# Variants of a minibinder against a glyoxalase-like domain-containing protein

The target is a glyoxalase-like domain-containing protein.

Target sequence: MVSRINQVTFDCRDGYAQSLFWAEVTGYIEHPDEPNAPEHEENYISADGRRPGLLFINVPEGKEVKNRLHLDLSPEDRTRDEEVERLIALGATLVDDHRKPDGTGWATMADPEGNEFCVERSDKERETTP

Starting binder sequence: GYFANPANKVQFLLRQGQRYYRRLVADPKYADDPEVHEIGRELEEMDRYLHENADRMSPAEFADLKEQVRAYLIQLRVLLRAARLAAEQ

Co-folded model of the target and the binder:
């Protein structure tokens, strides 16, 4: 017997804005009959309802320490370094740069509310780098 | 995709309403509020109805159930937002 992960939940100060950022990151979309909105206490995106989705709930407290969980991302259709630059343009920040000259490694980034995540090589890059 | 199935769309909204309900009743202001608890009971009954009947429901019946759930979401959302904003002070 096992459990299904329904969603990864983010506690947010501004869940709507977070849902927009992560929608740009993932290509995930809103529920067709309950669109996300700034006045909503929960905002949700997914791959058209496939689990797990990403859920953003508004909470009164902010982030005070680094997260003990983080997402690891691989870009689908561009290089790791192109994705890092795209994410910075979307409002992420580079927290720790662990990229190496031989093309290996990863970048640790933070979303607009400071939640850490990692950007790894694409699958194509894994085939063409050490 | 997944939300092309009307039962899945309604089930998602029911789970959303049940989360709103649970968050509300965790607040002492609403923990014993009879109107909030009535909404919780109605959401549970709608969830049971959908589970037992989805394979026999018409598109119009799914739409009716969806709108009933959304009406409760609107009511609960107002209260939940007020509770969160009060807690931020």
């Amino acid at each position: 017997m096992v459990s299904r992960i329904n969603q990864v939940t983010f506690d947010c100060r501004d869940g709507y804005a977070q849902s927009l950022f992560w929608a740009e990151v993932t290509g995930y979309i809103e529920h067709p009959d309950e669109p996300n909105a700034p006045e909503h206490e929960e905002n949700y995106i997914s791959a058209d309802g496939r689990r797990p989705g990403l859920l953003f709930i508004n909470v009164p407290e902010g982030k005070e320490v680094k997260n003990r969980l983080h997402l690891d991302l691989s870009p689908e259709d561009r290089t790791r370094d192109e994705e890092v630059e795209r994410l910075i343009a979307l409002g992420a920040t580079l927290v720790d740069d662990h990229r190496k000259p031989d093309g290996t490694g990863w970048a640790t980034m933070a979303d607009p509310e400071g939640n850490e995540f990692c950007v790894e090589r694409s699958d194509k890059e894994r085939e063409t780098t050490p | 995709g997944y939300f092309a199935n009307p039962a899945n769309k309604v089930q998602f909204l029911l789970r959303q309403g049940q989360r709103y309900y649970r968050r509300l009743v965790a607040d002492p202001k609403y923990a014993d509020d009879p109107e909030v608890h009535e909404i919780g009971r109605e959401l549970e009954e709608m969830d049971r109805y959908l589970h037992e009947n989805a394979d026999r429901m018409s598109p119009a019946e799914f739409a009716d159930l969806k709108e009933q759930v959304r009406a409760y979401l609107i009511q609960l959302r107002v209260l939940l937002r007020a509770a969160r904003l009060a807690a931020e002070q």

All structures and binding outcomes described here are computed predictions, with no experimental measurement behind them.

## 1. R70K/R81E

Predicted binding is weaker for R70K/R81E than for the starting design. On binder helix 3, R70 originally hydrogen-bonds to the backbone of target D33 and pairs with target E34, while R81 forms a salt bridge with target E41. The variant cannot be placed reliably on the target. Shortening one cation and reversing the other's charge could each be costly on this acidic surface.

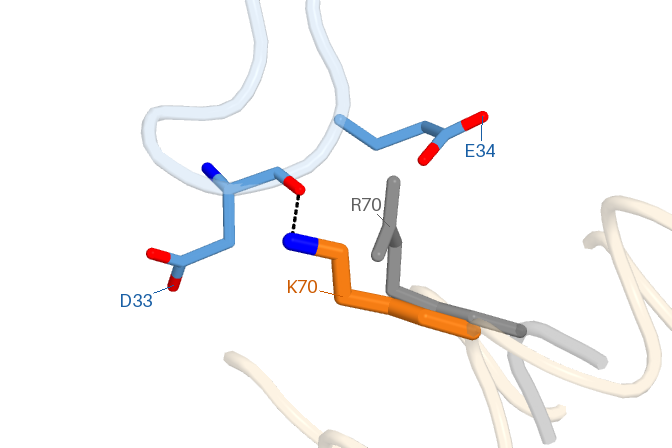
R70K beside target D33 and E34, with the old side chain gray, the new one orange and target residues blue. The close-ups each come from a single predicted structure, whose polar contacts are dashed; the description keeps to bonds found in a majority of the models.

## 2. R23W/R84K

The calculation disfavors R23W/R84K. Binder R23, on helix 1, pairs with target E42 and hydrogen-bonds to the backbone of target N58; binder R84, on helix 3, pairs with target E41. No dependable complex emerges, but tryptophan cannot form a salt bridge, and lysine lacks arginine's broad guanidinium group.

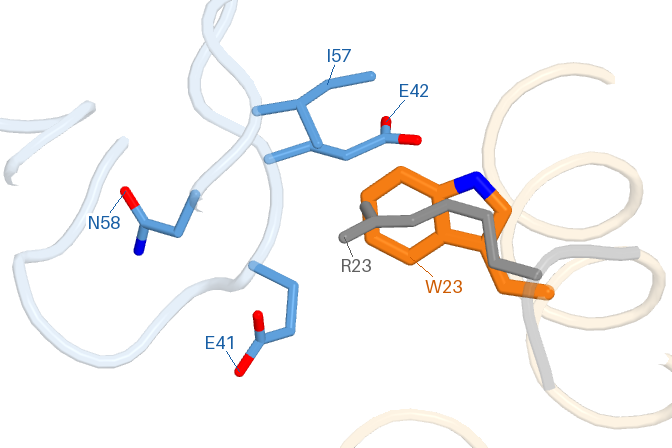
R23W near target E41, E42, I57 and N58.

## 3. F3W

F3W is predicted to boost binding greatly and becomes the running best. In the binder's N-terminal loop, both rings rest against target H31, P32, D48 and G49. Since the partners are unchanged, the larger indole probably covers the same patch more fully.

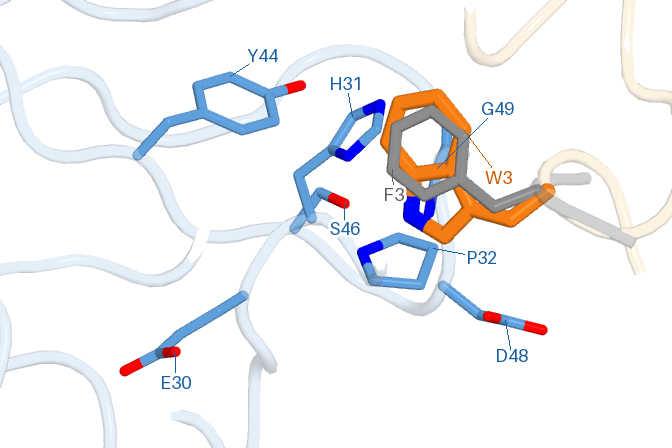
F3W among target H31, P32, Y44, D48 and G49.

## 4. L13F/R15L

With L13F/R15L, predicted binding is much weaker than for the running best. On helix 1, binder L13 touches target H31 and E34, whereas F13 touches D33 and E34. Binder K9 also loses its hydrogen bond to target H31. R15L removes a positive charge near target R51, which should ease repulsion, so the bulky F13 is the likelier cause, although it is not tested alone.

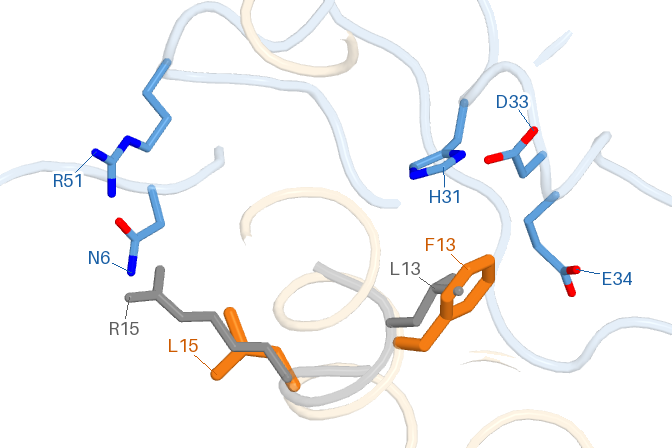
L13F/R15L with target N6, H31, D33, E34 and R51.

## 5. L13H/R15Q

L13H/R15Q is predicted to diminish binding. Binder H13 retains contact with target E34 but loses H31, and binder Q15 has no stable partner. Together with variant 4, this suggests that leucine fits position 13 better than a ring does.

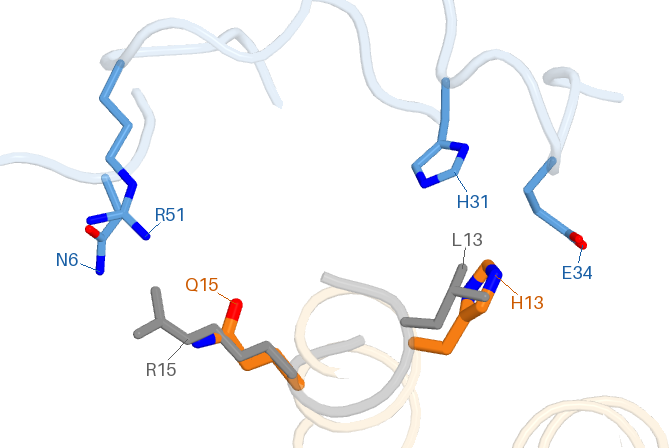
L13H/R15Q with target N6, H31, E34 and R51.

## 6. R15D/L73R

R15D/L73R is favored by the calculation, and both mutations join F3W in the running best. On helix 3, binder L73 only grazes target E34, while R73 forms a salt bridge with it. Binder D15 makes no lasting contact but removes the like charge near target R51. Either change could contribute. The contacts of binder K9 and L13 with target H31 suffer here too, so such losses alone are unlikely to explain variants 4 and 5.

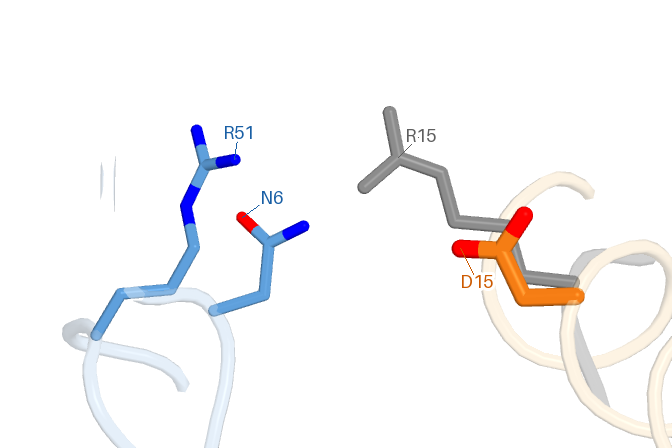
R15D near target N6 and R51.

## 7. F12H/R84Q

Predicted binding is far weaker with F12H/R84Q. In the running best, binder F12 on helix 1 lies against target H31, E34 and Y44, while binder R84 pairs with target E41 and runs along N58, V59 and P60. The variant's binding mode is uncertain. A more polar ring, a lost charge or both may be responsible.

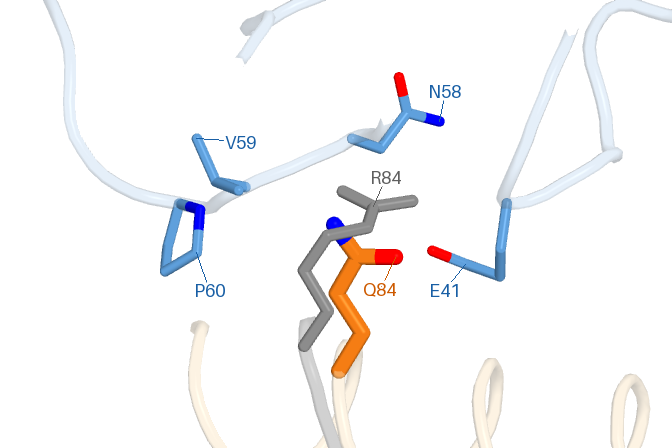
R84Q beside target E41, N58, V59 and P60.

## 8. W3L/Y20R

The calculation strongly disfavors W3L/Y20R. Beforehand, binder W3 covers target H31, P32, Y44, D48 and G49, and binder Y20 on helix 1 touches target E41 and hydrogen-bonds to the E42 backbone. No reliable pose is obtained. Adding a cation near these glutamates apparently cannot compensate for removing two aromatic side chains.

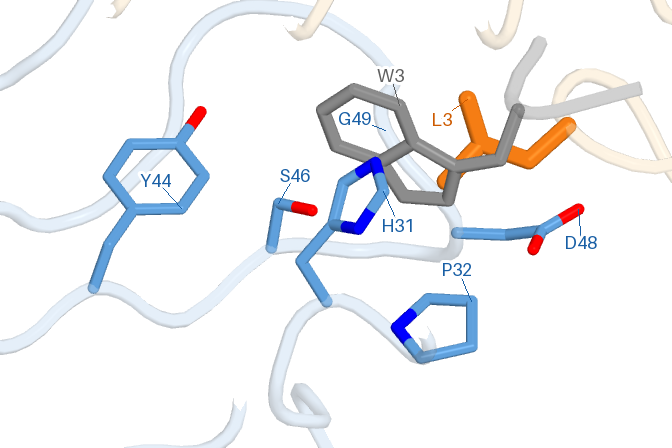
W3L among target H31, P32, Y44, D48 and G49.

## 9. Y2L/R81H

Y2L/R81H is predicted to diminish binding sharply. In the binder's N-terminal loop, L2 preserves tyrosine's contact with target G49 and adds a backbone hydrogen bond to D48. Binder H81 exchanges the salt bridge with target E41 for a hydrogen bond and no longer reaches E39. The contacts thus implicate the shorter, largely neutral histidine, without isolating it.

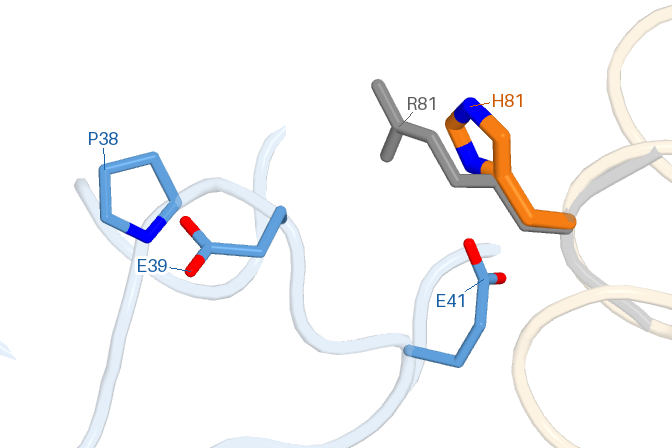
R81H near target P38, E39 and E41.

## 10. W3F/H37N

W3F/H37N gives weaker predicted binding. Binder F3 keeps most of tryptophan's partners but loses target D48, while position 37 on helix 2 has no persistent target contact before or after. Given variant 3, the smaller ring is the probable cause.

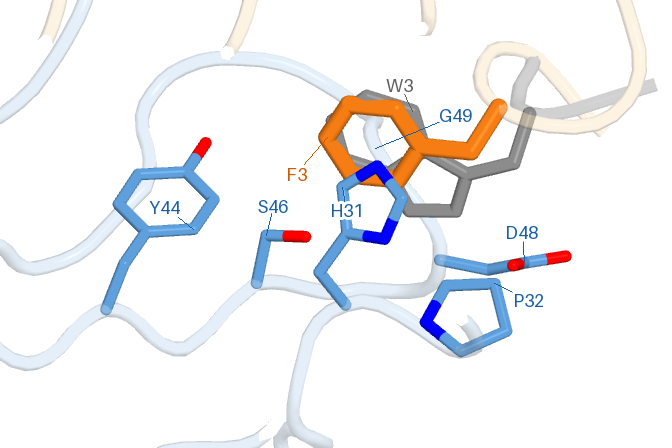
W3F among target H31, P32, Y44, D48 and G49.

## 11. R23M

R23M is strongly disfavored by the calculation. Methionine still touches target I57, but gives up the salt bridge to E42 and the hydrogen bond to the N58 backbone. Binder Y20 also loses its hydrogen bond, and binder R81 its hold on target E41. A long nonpolar chain appears insufficient here without arginine's charged tip.

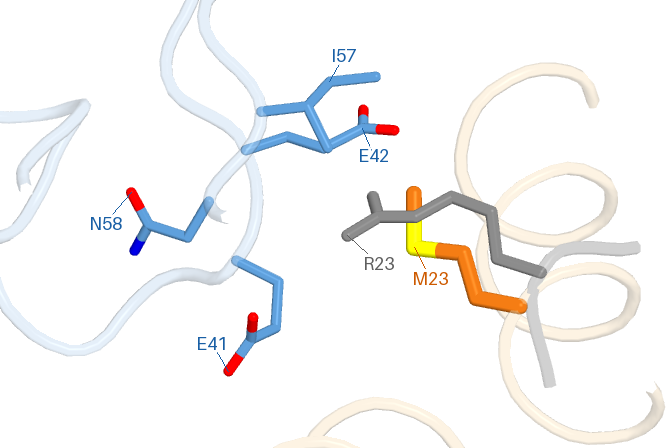
R23M near target E41, E42, I57 and N58.

## 12. W3L/R19Y

For W3L/R19Y, predicted binding is much weaker. Binder R19, on helix 1, ordinarily pairs with target E42 and leans on L55. The variant cannot be positioned with confidence. Tyrosine would forfeit that salt bridge, but leucine would also cover less of the patch around target H31 and P32, so the effects cannot be separated.

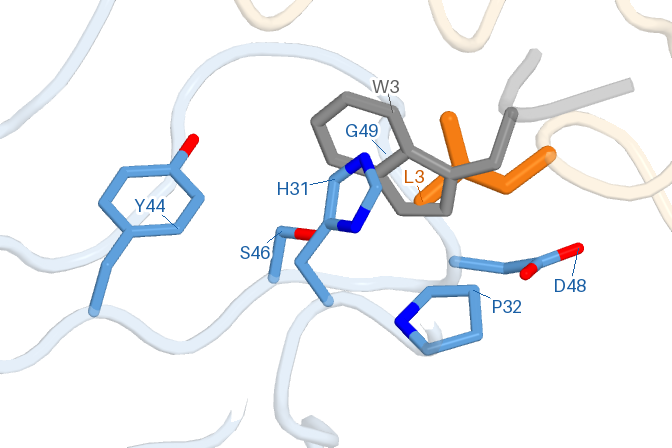
W3L beside target H31, P32, Y44, S46, D48 and G49.

## 13. G1S/K9T

Predicted binding is stronger with G1S/K9T, and both mutations are carried into the running best. Binder S1 hydrogen-bonds to target D48, where glycine has no stable contact. On helix 1, K9T trades a salt bridge with target D33 for packing and a hydrogen bond with H31. Binder Q16 also gains contact with target E42. Small hydroxyl side chains may suit both sites, though their individual contributions are unknown.

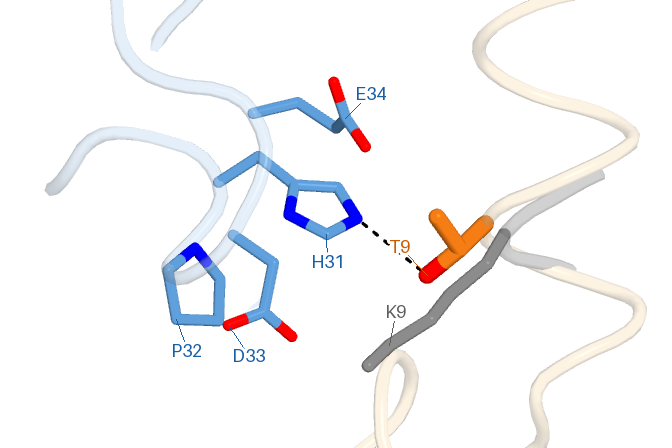
K9T near target H31, P32, D33 and E34.

## 14. R77F

R77F is predicted to diminish binding greatly. On helix 3, binder R77 hydrogen-bonds to target H40; phenylalanine lies against target E39, H40 and E41 but cannot make that bond. The salt bridge of binder R73 and the hydrogen bond of binder Y20 also disappear. Broader packing seems a poor substitute for a charged donor in this acidic loop.

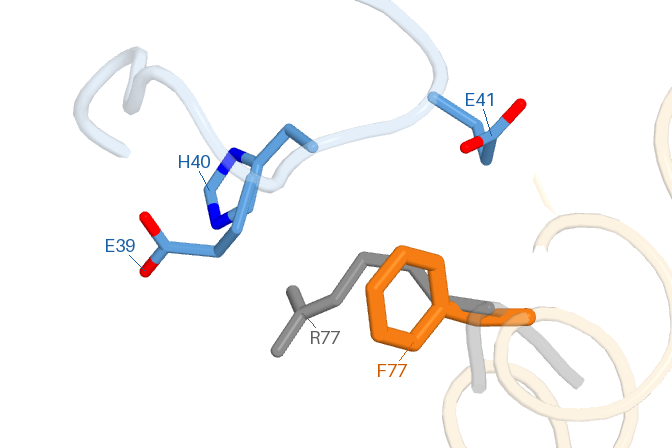
R77F beside target E39, H40 and E41.

## 15. F12N/R84K

The calculation heavily disfavors F12N/R84K. Binder N12 scarcely reaches target H31 and Y44, on which phenylalanine rests. Binder K84 keeps the salt bridge to target E41 but loses arginine's packing, including that along N58, V59 and P60. Lost surface contact at either site could explain the outcome, since charge is conserved.

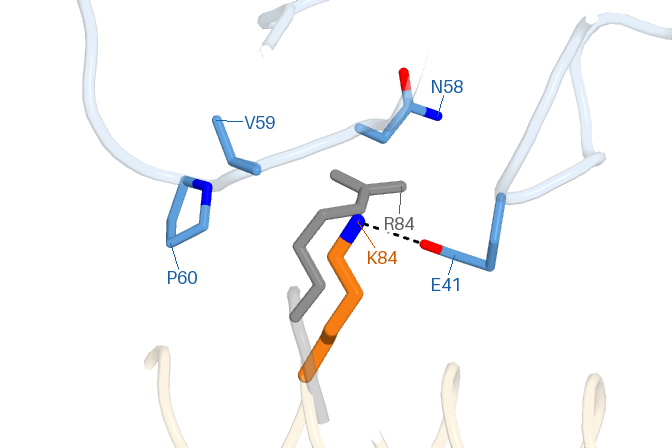
R84K beside target E41, N58, V59 and P60.

## 16. D32N

D32N leaves predicted binding essentially unchanged and is not retained. Neither side chain at this binder loop position steadily engages the target, consistent with the neutral result.

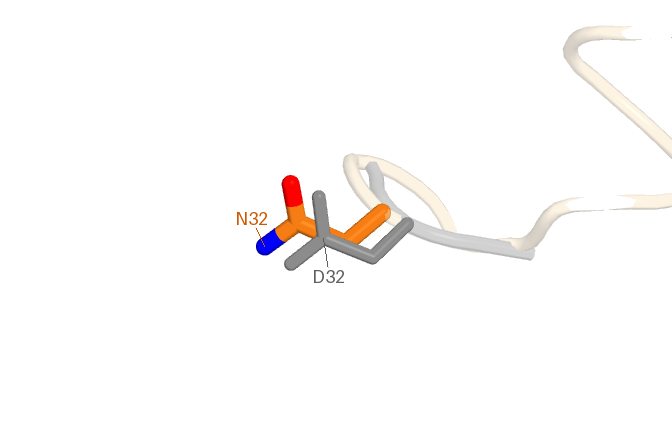
D32N, with no target residue close enough to be drawn.

## The final design and what the predictions favor

The overall best is variant 13, which carries G1S/F3W/K9T/R15D/L73R. Its interface is modelled with confidence, and its predicted binding is far stronger than that of the starting design.

Final binder sequence: SYWANPANTVQFLLDQGQRYYRRLVADPKYADDPEVHEIGRELEEMDRYLHENADRMSPAEFADLKEQVRAYRIQLRVLLRAARLAAEQ

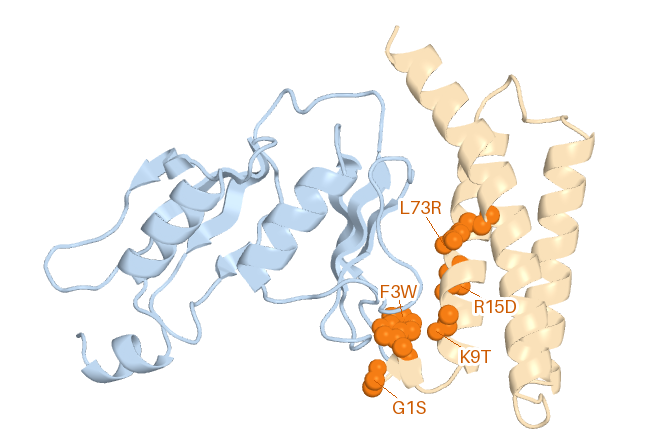
The final complex, with the target pale blue, the binder pale orange and side chains that differ from the start as orange spheres.

The predictions favor arginines facing the target's acidic surface: binder R19 and R23 at target E42, R70 and R73 at target E34, and R77, R81 and R84 along target E39 to E41. They also favor aromatic cover around target H31, P32 and Y44, from tryptophan at binder position 3 and phenylalanine at 12. Single mutations support W3, R23 and R77 most directly. Paired mutations give more tentative support to the others, as well as to small hydroxyl residues at binder positions 1 and 9, leucine at 13, tyrosine at 20, and aspartate in place of arginine at 15, near target R51.

The calculation argues against shrinking the binder's aromatic anchors, placing a ring at position 13, or replacing the arginines that face acidic residues, whose reach, packing and hydrogen bonds appear to matter alongside their charge.